Mutating a minibinder against Larsenimonas quinol monooxygenase

The target is quinol monooxygenase from Larsenimonas.

Target sequence: MSITVIATIEAEEAHEKTVEKALRDVVSPSRDDAGCEMYVLSRDEDNSSLFVMLERWKDRSALKAHEQTPHYKTLMSTLKGKLVSVDIQVLDVLI

Starting binder sequence: SENVERRFIPFFGDNFVVFRVVGGKLEVYLEIEKDLEELRKRMKKLLEGKNYESFKKRVKRSLGLSDEELEEALEQLKKLFEEVEEEAEEEQ

Backbone model:
Amino acid sequence: MSITVIATIEAEEAHEKTVEKALRDVVSPSRDDAGCEMYVLSRDEDNSSLFVMLERWKDRSALKAHEQTPHYKTLMSTLKGKLVSVDIQVLDVLI
Amino acid sequence: SENVERRFIPFFGDNFVVFRVVGGKLEVYLEIEKDLEELRKRMKKLLEGKNYESFKKRVKRSLGLSDEELEEALEQLKKLFEEVEEEAEEEQ
């Protein structure tokens, strides 16, 4: 069953440019990961430190494999110490 | 479908706390511990500061919690903080 992932990422103000670059850099290789159906980075219109990654995966296994890739691990390493918070929702696709 | 998962992960420097709901089960735990005094200071600032009400609203919304489930999550967070304070005192 396809799943939707909504990751809301709030950067510390001092690090927003670094966080944005790291998020931008992960998009292209993530779109190439097996089972990736959508991987779209957005930023809040009013809060420049608030980002949303909207993802769709073939199944939960594809998502788990994505989390083990070098580009995902590089993202996590770069974001360390630079975030206020992360929200993650993993949802079933109904339609 | 029954495996819907929600996580909210506040960061306290290099440390973070995970609030997680999977299959209706709520868990609150410390994922990484790396500068215990920094963790203690930031958690204290949150729990005693002006941003605590906003933080509670984010936890509730992010995890889809009832008022009762939110209180349980916050009690688990406070318990984690007590453990952090005890450990920090031992290192001093």

All structures and effects on binding described here are computer predictions rather than measurements.

1. The starting binder is the first baseline. Its loop residue Asp14 grazes target Lys80 and Gly81, while its helical Leu74 has no steady contact with the target. Should Asp14 to Glu with Leu74 to Ile be considered a gain-of-binding variant? Yes, the predicted gain is large, and this becomes the baseline. Glu14 packs against target Lys80, Ile74 makes no lasting contact, and binder Lys34 no longer sits near the like charge of Lys80. Longer reach and less repulsion may both help, though neither mutation is tested alone.

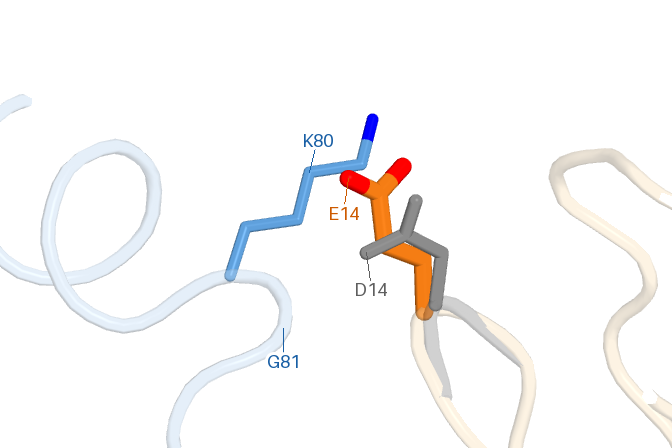
Binder Asp14 to Glu beside target Lys80 and Gly81, with the old side chain in gray, the new one in orange and target residues in blue. Here and below, any dashes link polar atoms that lie close in one sampled model; the discussion ignores those that don't recur across predictions.

2. In the binder's first strand, Arg7 packs against target Ile88 and shares a backbone hydrogen bond with it, while Phe8 rests on target Ser85 and Asp87. Does Arg7 to Val with Phe8 to Gln make a stronger binder, a weaker binder, or no change? A much weaker binder is predicted. The variant has no reliable placement on the target. Losing two large side chains probably strips packing from the paired strands, but their shares cannot be separated.

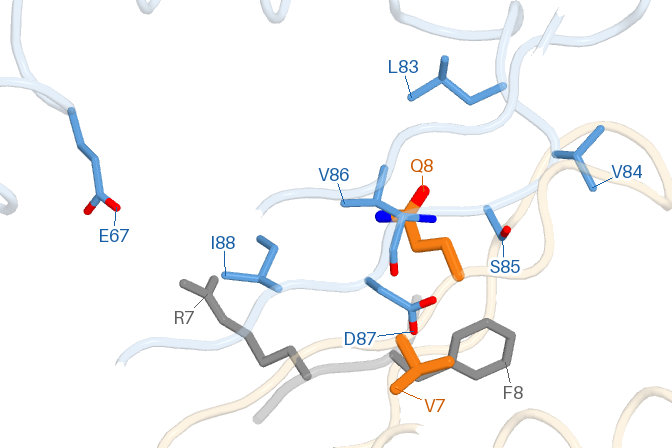
Binder Arg7 to Val and Phe8 to Gln, laid onto the baseline pose near target Ser85, Asp87 and Ile88.

3. Ser62, in the binder's second helix, hydrogen bonds to target Asp87. Does Ser62 to His leave affinity intact? No, predicted affinity drops sharply, and the model cannot dock the variant with confidence. Histidine can also donate a hydrogen bond, but its ring may be too bulky for a spot that suits a small hydroxyl.

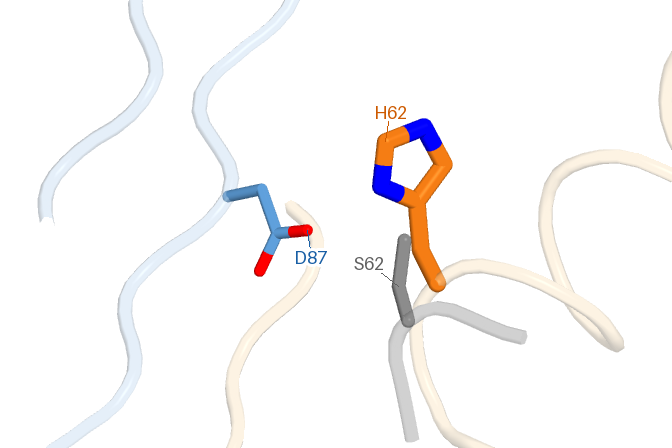
Binder Ser62 to His beside target Asp87.

4. Binder Arg6, in the first strand, packs on and hydrogen bonds to target Gln89, and binder Glu14 lies against target Lys80. Can Arg6 to Met with Glu14 to Leu be regarded as beneficial for engaging the target? No, it is predicted to be highly detrimental. No dependable complex emerges. Both mutations put hydrophobic groups beside polar partners, and either could be responsible.

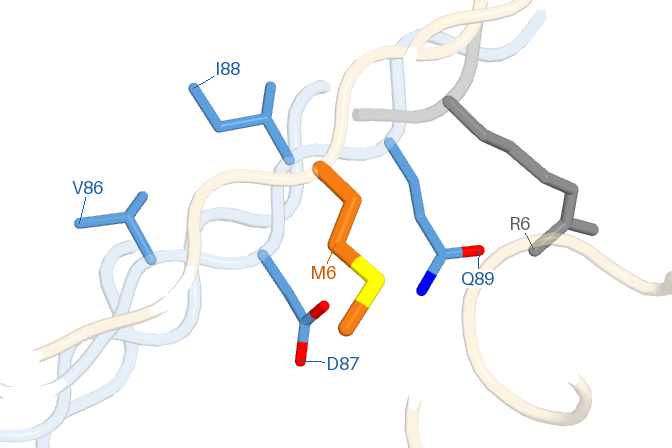
Binder Arg6 to Met, laid onto the baseline pose near target Ile88 and Gln89.

5. Along with Arg6 and its hold on target Gln89, the binder's first strand carries Ile9, which packs on target Val86 and bonds to its backbone. Is Arg6 to Gln with Ile9 to Val a gain-of-binding variant? No, it is expected to lose a great deal of binding, and its position on the target is uncertain. Glutamine stays polar but lacks arginine's length and charge, and valine offers one carbon less for packing. Either shortening might loosen the strand.

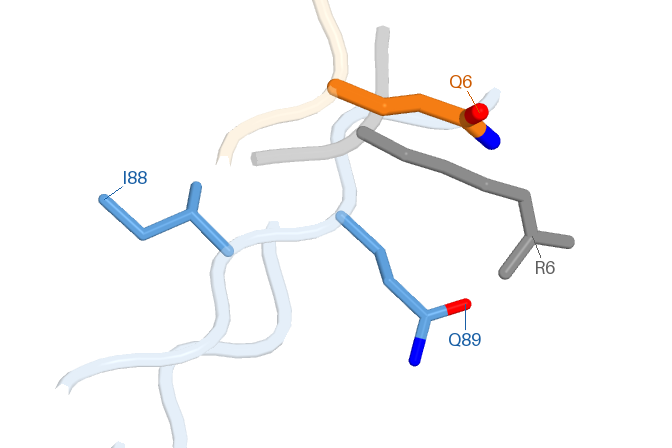
Binder Arg6 to Gln, laid onto the baseline pose beside target Ile88 and Gln89.

6. Binder Arg7 meets target Ile88 through both backbone and side chain, and binder Glu14 packs on target Lys80. Where does Arg7 to His with Glu14 to Gln belong: stronger, weaker or unchanged? It is a weaker binder in the prediction. Both new residues keep those contacts, although binder Ser1 loses a hydrogen bond to target Asp92. The neutral Gln14 may attract Lys80 less, or His7 may fit less well, but the contacts do not settle it.

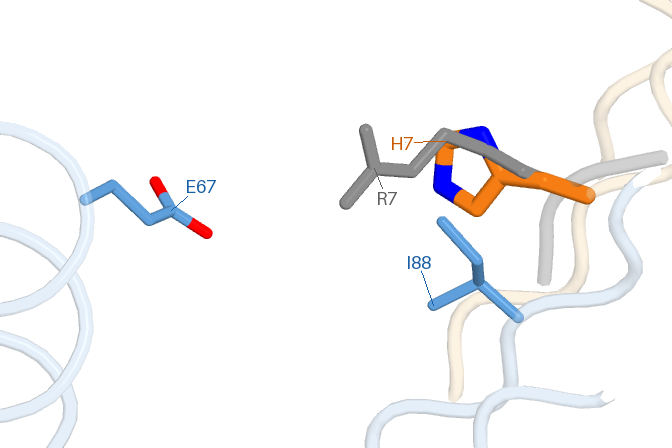
Binder Arg7 to His near target Glu67 and Ile88.

7. Binder Asn3, in the opening loop, packs on target Ile3 and hydrogen bonds to target Asp92. Binder Glu5, in the first strand, forms a salt bridge with target Arg60 and both packing and a backbone hydrogen bond with target Val90. Does affinity survive Asn3 to Gly with Glu5 to Ala? No, computed affinity falls steeply. Gly3 has no steady partner, and Ala5 keeps only the backbone bond. Binder Ser1 also loses its bond to target Asp92, and binder Arg6 its packing on target Gln89. Backbone pairing alone seems too little to secure this end.

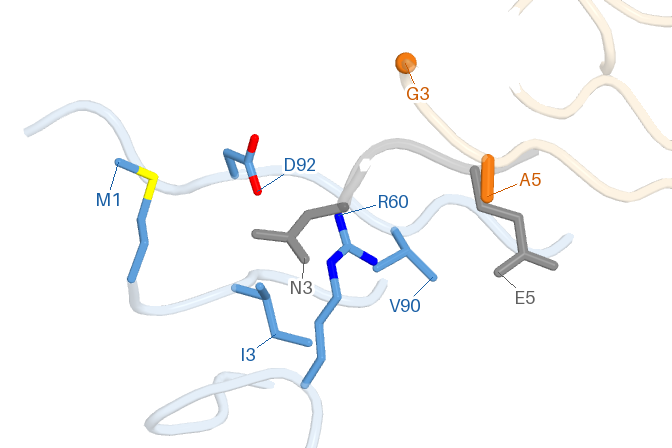
Binder Asn3 to Gly and Glu5 to Ala near target Ile3, Arg60, Val90 and Asp92.

8. From the binder's second helix, Arg58 forms salt bridges with target Glu10 and Asp87 and a hydrogen bond with target Ser85. Does Arg58 to Leu benefit engagement of the target? No, the modelled effect is severely detrimental, with no trustworthy bound arrangement. Leucine can make none of these polar interactions and would probably leave two acidic groups without their positive partner.

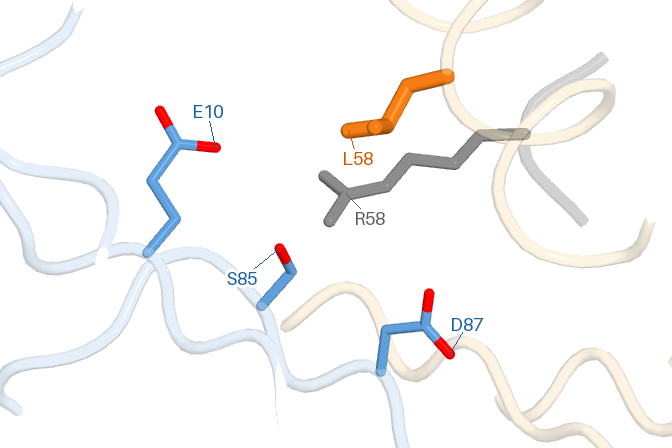
Binder Arg58 to Leu near target Glu10, Ser85 and Asp87.

9. Binder Arg6 lies along target Gln89 and hydrogen bonds to it. Should Arg6 to Ile, on its own, count as a gain-of-binding variant? No, a large loss is predicted, and the binder finds no convincing position. Isoleucine generally suits strands, so the likelier problem is that its short, branched side chain cannot reproduce arginine's reach and polar tip.

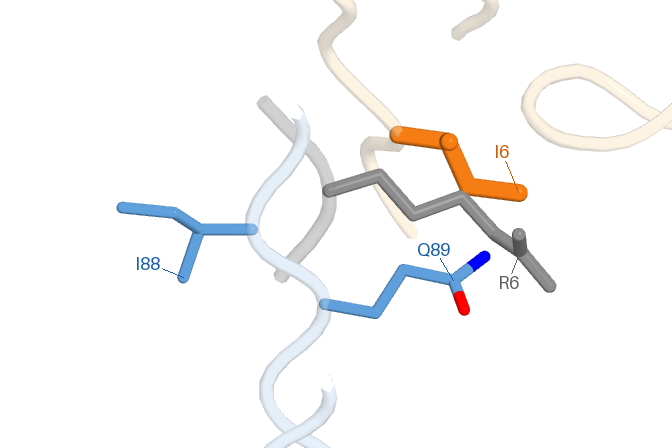
Binder Arg6 to Ile beside target Ile88 and Gln89.

10. Asn15, in the binder's second strand, has no steady contact with the target. Is Asn15 to Ser stronger, weaker or no different? It is predicted to be a stronger binder and becomes the baseline. Ser15 has no regular partner on the target either, so contacts do not explain the gain. An effect on the shape of the adjoining loop is one possibility.

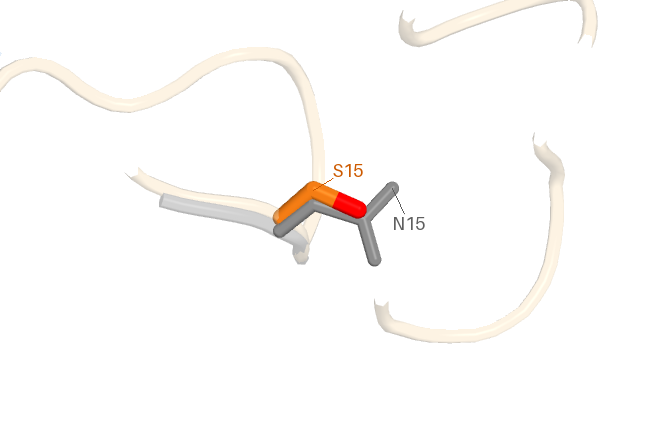
Binder Asn15 to Ser, with no target residue close enough to be drawn.

11. Two binder loop residues pack on target Lys80: Glu14, and Glu33, which also forms a salt bridge with it. Does Glu14 to Ser with Glu33 to Met preserve affinity? No, predicted affinity is greatly reduced. Ser14 only brushes target Gly81, and Met33 hardly reaches Lys80. Removing both negative charges probably releases the lysine, though the cost of each mutation is unknown.

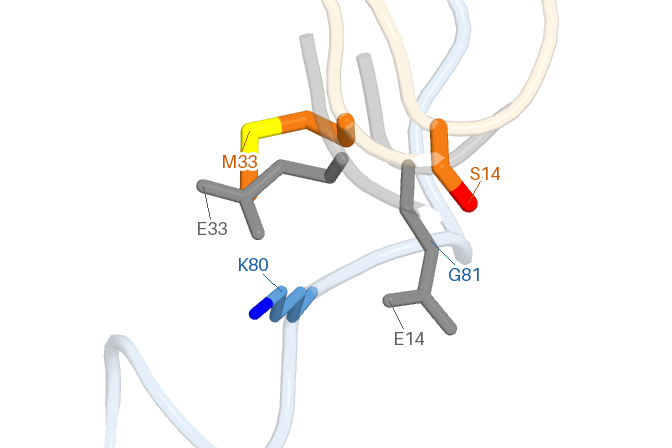
Binder Glu14 to Ser and Glu33 to Met near target Lys80 and Gly81.

12. Binder Val4, in the opening loop, lightly touches target Val90, Leu91 and Asp92, while binder Val22, in the second strand, has no steady target contact. Is Val4 to Asp with Val22 to Ala beneficial for engagement? Yes, it is predicted to be beneficial, and both mutations enter the baseline. Ala22 makes no lasting contact, and Asp4 sits near the like charge of target Asp92, which would ordinarily be unfavorable. The contacts leave the gain unexplained, and neither mutation can be credited alone.

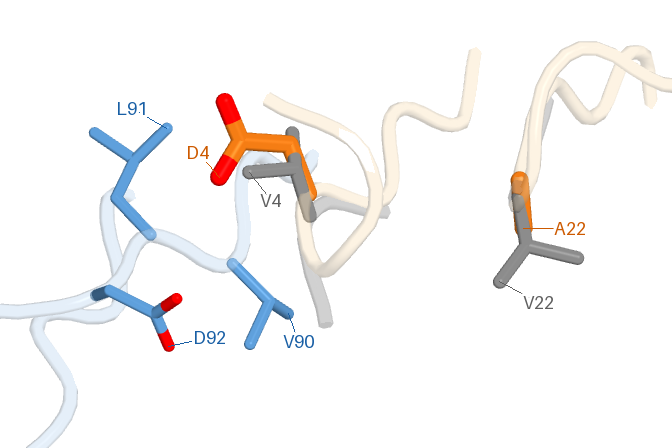
Binder Val4 to Asp and Val22 to Ala, with target Val90, Leu91 and Asp92.

13. Binder Glu5 pairs its charge with target Arg60 and its backbone with target Val90, on which it also packs, and binder Glu14 rests on target Lys80. Does Glu5 to Phe with Glu14 to Ile gain binding? No, the computed loss is large, and no credible docked structure results. Each mutation puts a hydrophobic side chain where an acid faced a positive residue, which plausibly weakens both ends of the interface.

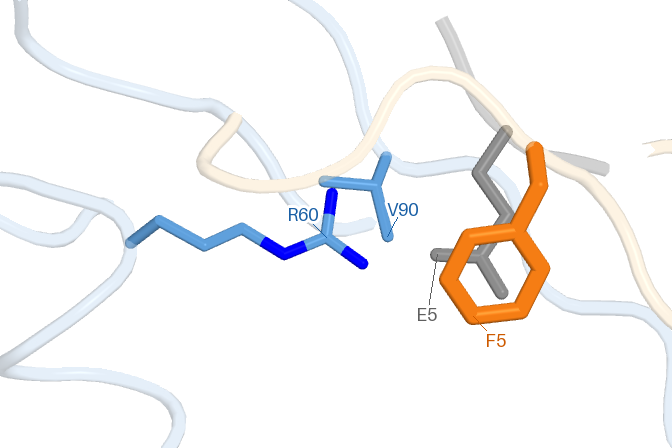
Binder Glu5 to Phe, laid onto the baseline pose near target Arg60 and Val90.

14. Gly13, in the loop after the binder's first strand, makes only glancing contact with target Gly81. Should Gly13 to His be sorted as stronger, weaker or unchanged? The prediction makes it far weaker. His13 packs on Gly81, and binder Phe12 gains packing with target Met76, Leu79 and Lys80. However, binder Phe11 loses its packing on target Leu83 and its backbone bond to target Val84, and binder Glu5 stops packing on target Val90. The added bulk appears to shift the loop, buying new contacts at the expense of strand pairing.

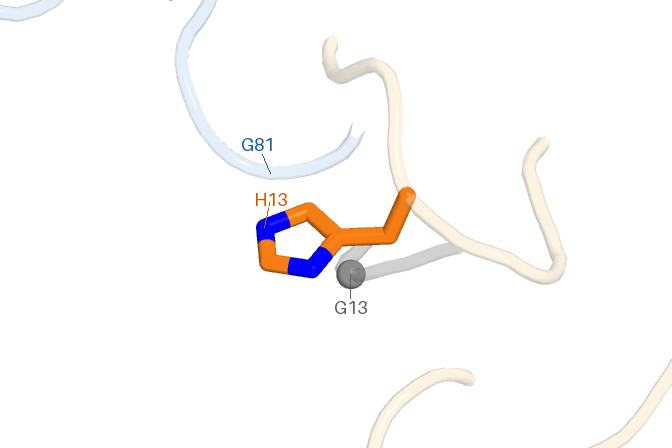
Binder Gly13 to His beside target Gly81, with the baseline binder laid onto the new pose.

15. Binder Arg7 packs on target Ile88 while their backbones hydrogen bond. Is affinity left intact by Arg7 to Glu? No, it is expected to drop substantially. Glu7 retains the backbone bond but loses the packing. Arginine's longer side chain probably covers Ile88 better, and the charge reversal may add to the cost.

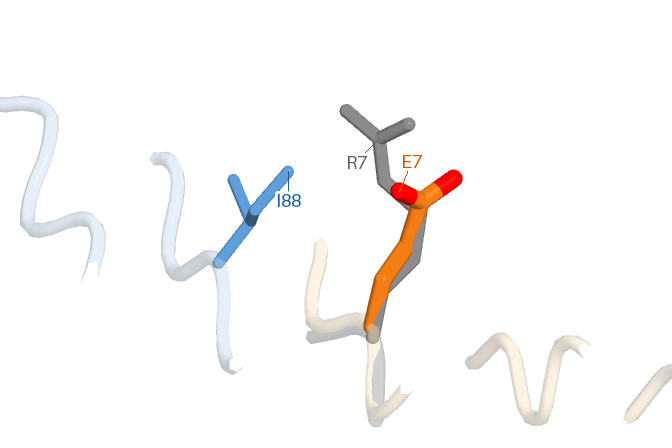
Binder Arg7 to Glu beside target Ile88.

16. In the current baseline, binder Arg6 packs on target Gln89. Can Arg6 to Lys be regarded as beneficial? No, it is detrimental in the prediction. Lys6 only skims target Ile88 and Gln89, and binder Glu5 loses its salt bridge with target Arg60 and its packing on target Val90. Positive charge alone seems insufficient here, and arginine's broad, flat tip may help seat this stretch of strand.

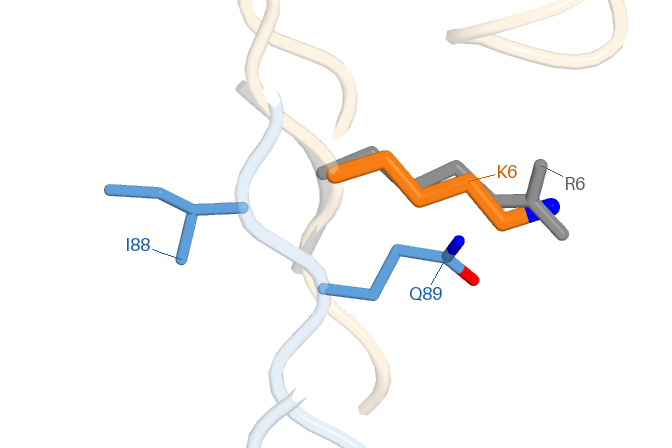
Binder Arg6 to Lys beside target Ile88 and Gln89.

The best design overall is variant 12, which carries Val4 to Asp, Asp14 to Glu, Asn15 to Ser, Val22 to Ala and Leu74 to Ile. It is predicted to bind far better than the starting binder, with a confidently modelled interface.

Final binder sequence: SENDERRFIPFFGESFVVFRVAGGKLEVYLEIEKDLEELRKRMKKLLEGKNYESFKKRVKRSLGLSDEELEEAIEQLKKLFEEVEEEAEEEQ

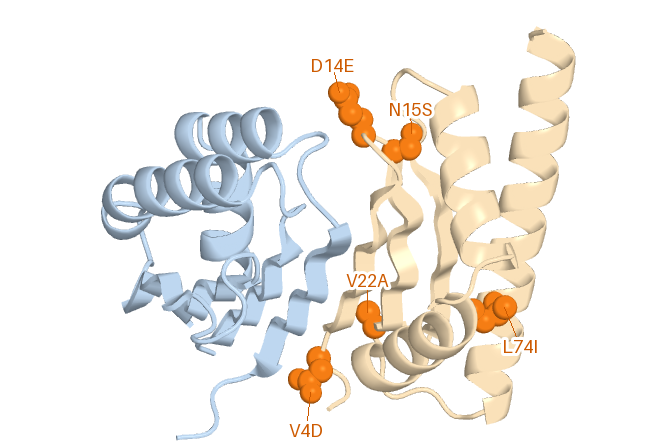
The final complex, with the target in pale blue, the binder in pale orange and side chains that differ from the start as orange spheres.

For this target, the predictions favor a binder strand whose Glu5, Arg7, Ile9 and Phe11 pair through their backbones with target Val90, Ile88, Val86 and Val84, respectively. Large side chains reinforce that pairing: binder Arg6 on target Gln89, Arg7 on target Ile88, Phe8 on target Ser85 and Asp87, and Phe11 across target Leu83 to Val86. Arginine is preferred at binder positions 6 and 7 over every replacement tried.

Around the strand, the predictions favor complementary charges. Binder Glu5 meets target Arg60, and binder Glu14 and Glu33 meet target Lys80, although the evidence for these acids comes from paired mutations. Binder Arg58 bridges target Glu10 and Asp87, with the small hydroxyl of binder Ser62 also bonding to Asp87. The final model includes an untested salt bridge from binder Arg42 to target Glu12.

Changes with little direct contact, such as serine at binder position 15, can also improve predicted binding. The changes to avoid are hydrophobic replacements for the charged interface residues, shorter side chains along the pairing strand, and bulk at binder Gly13 or Ser62.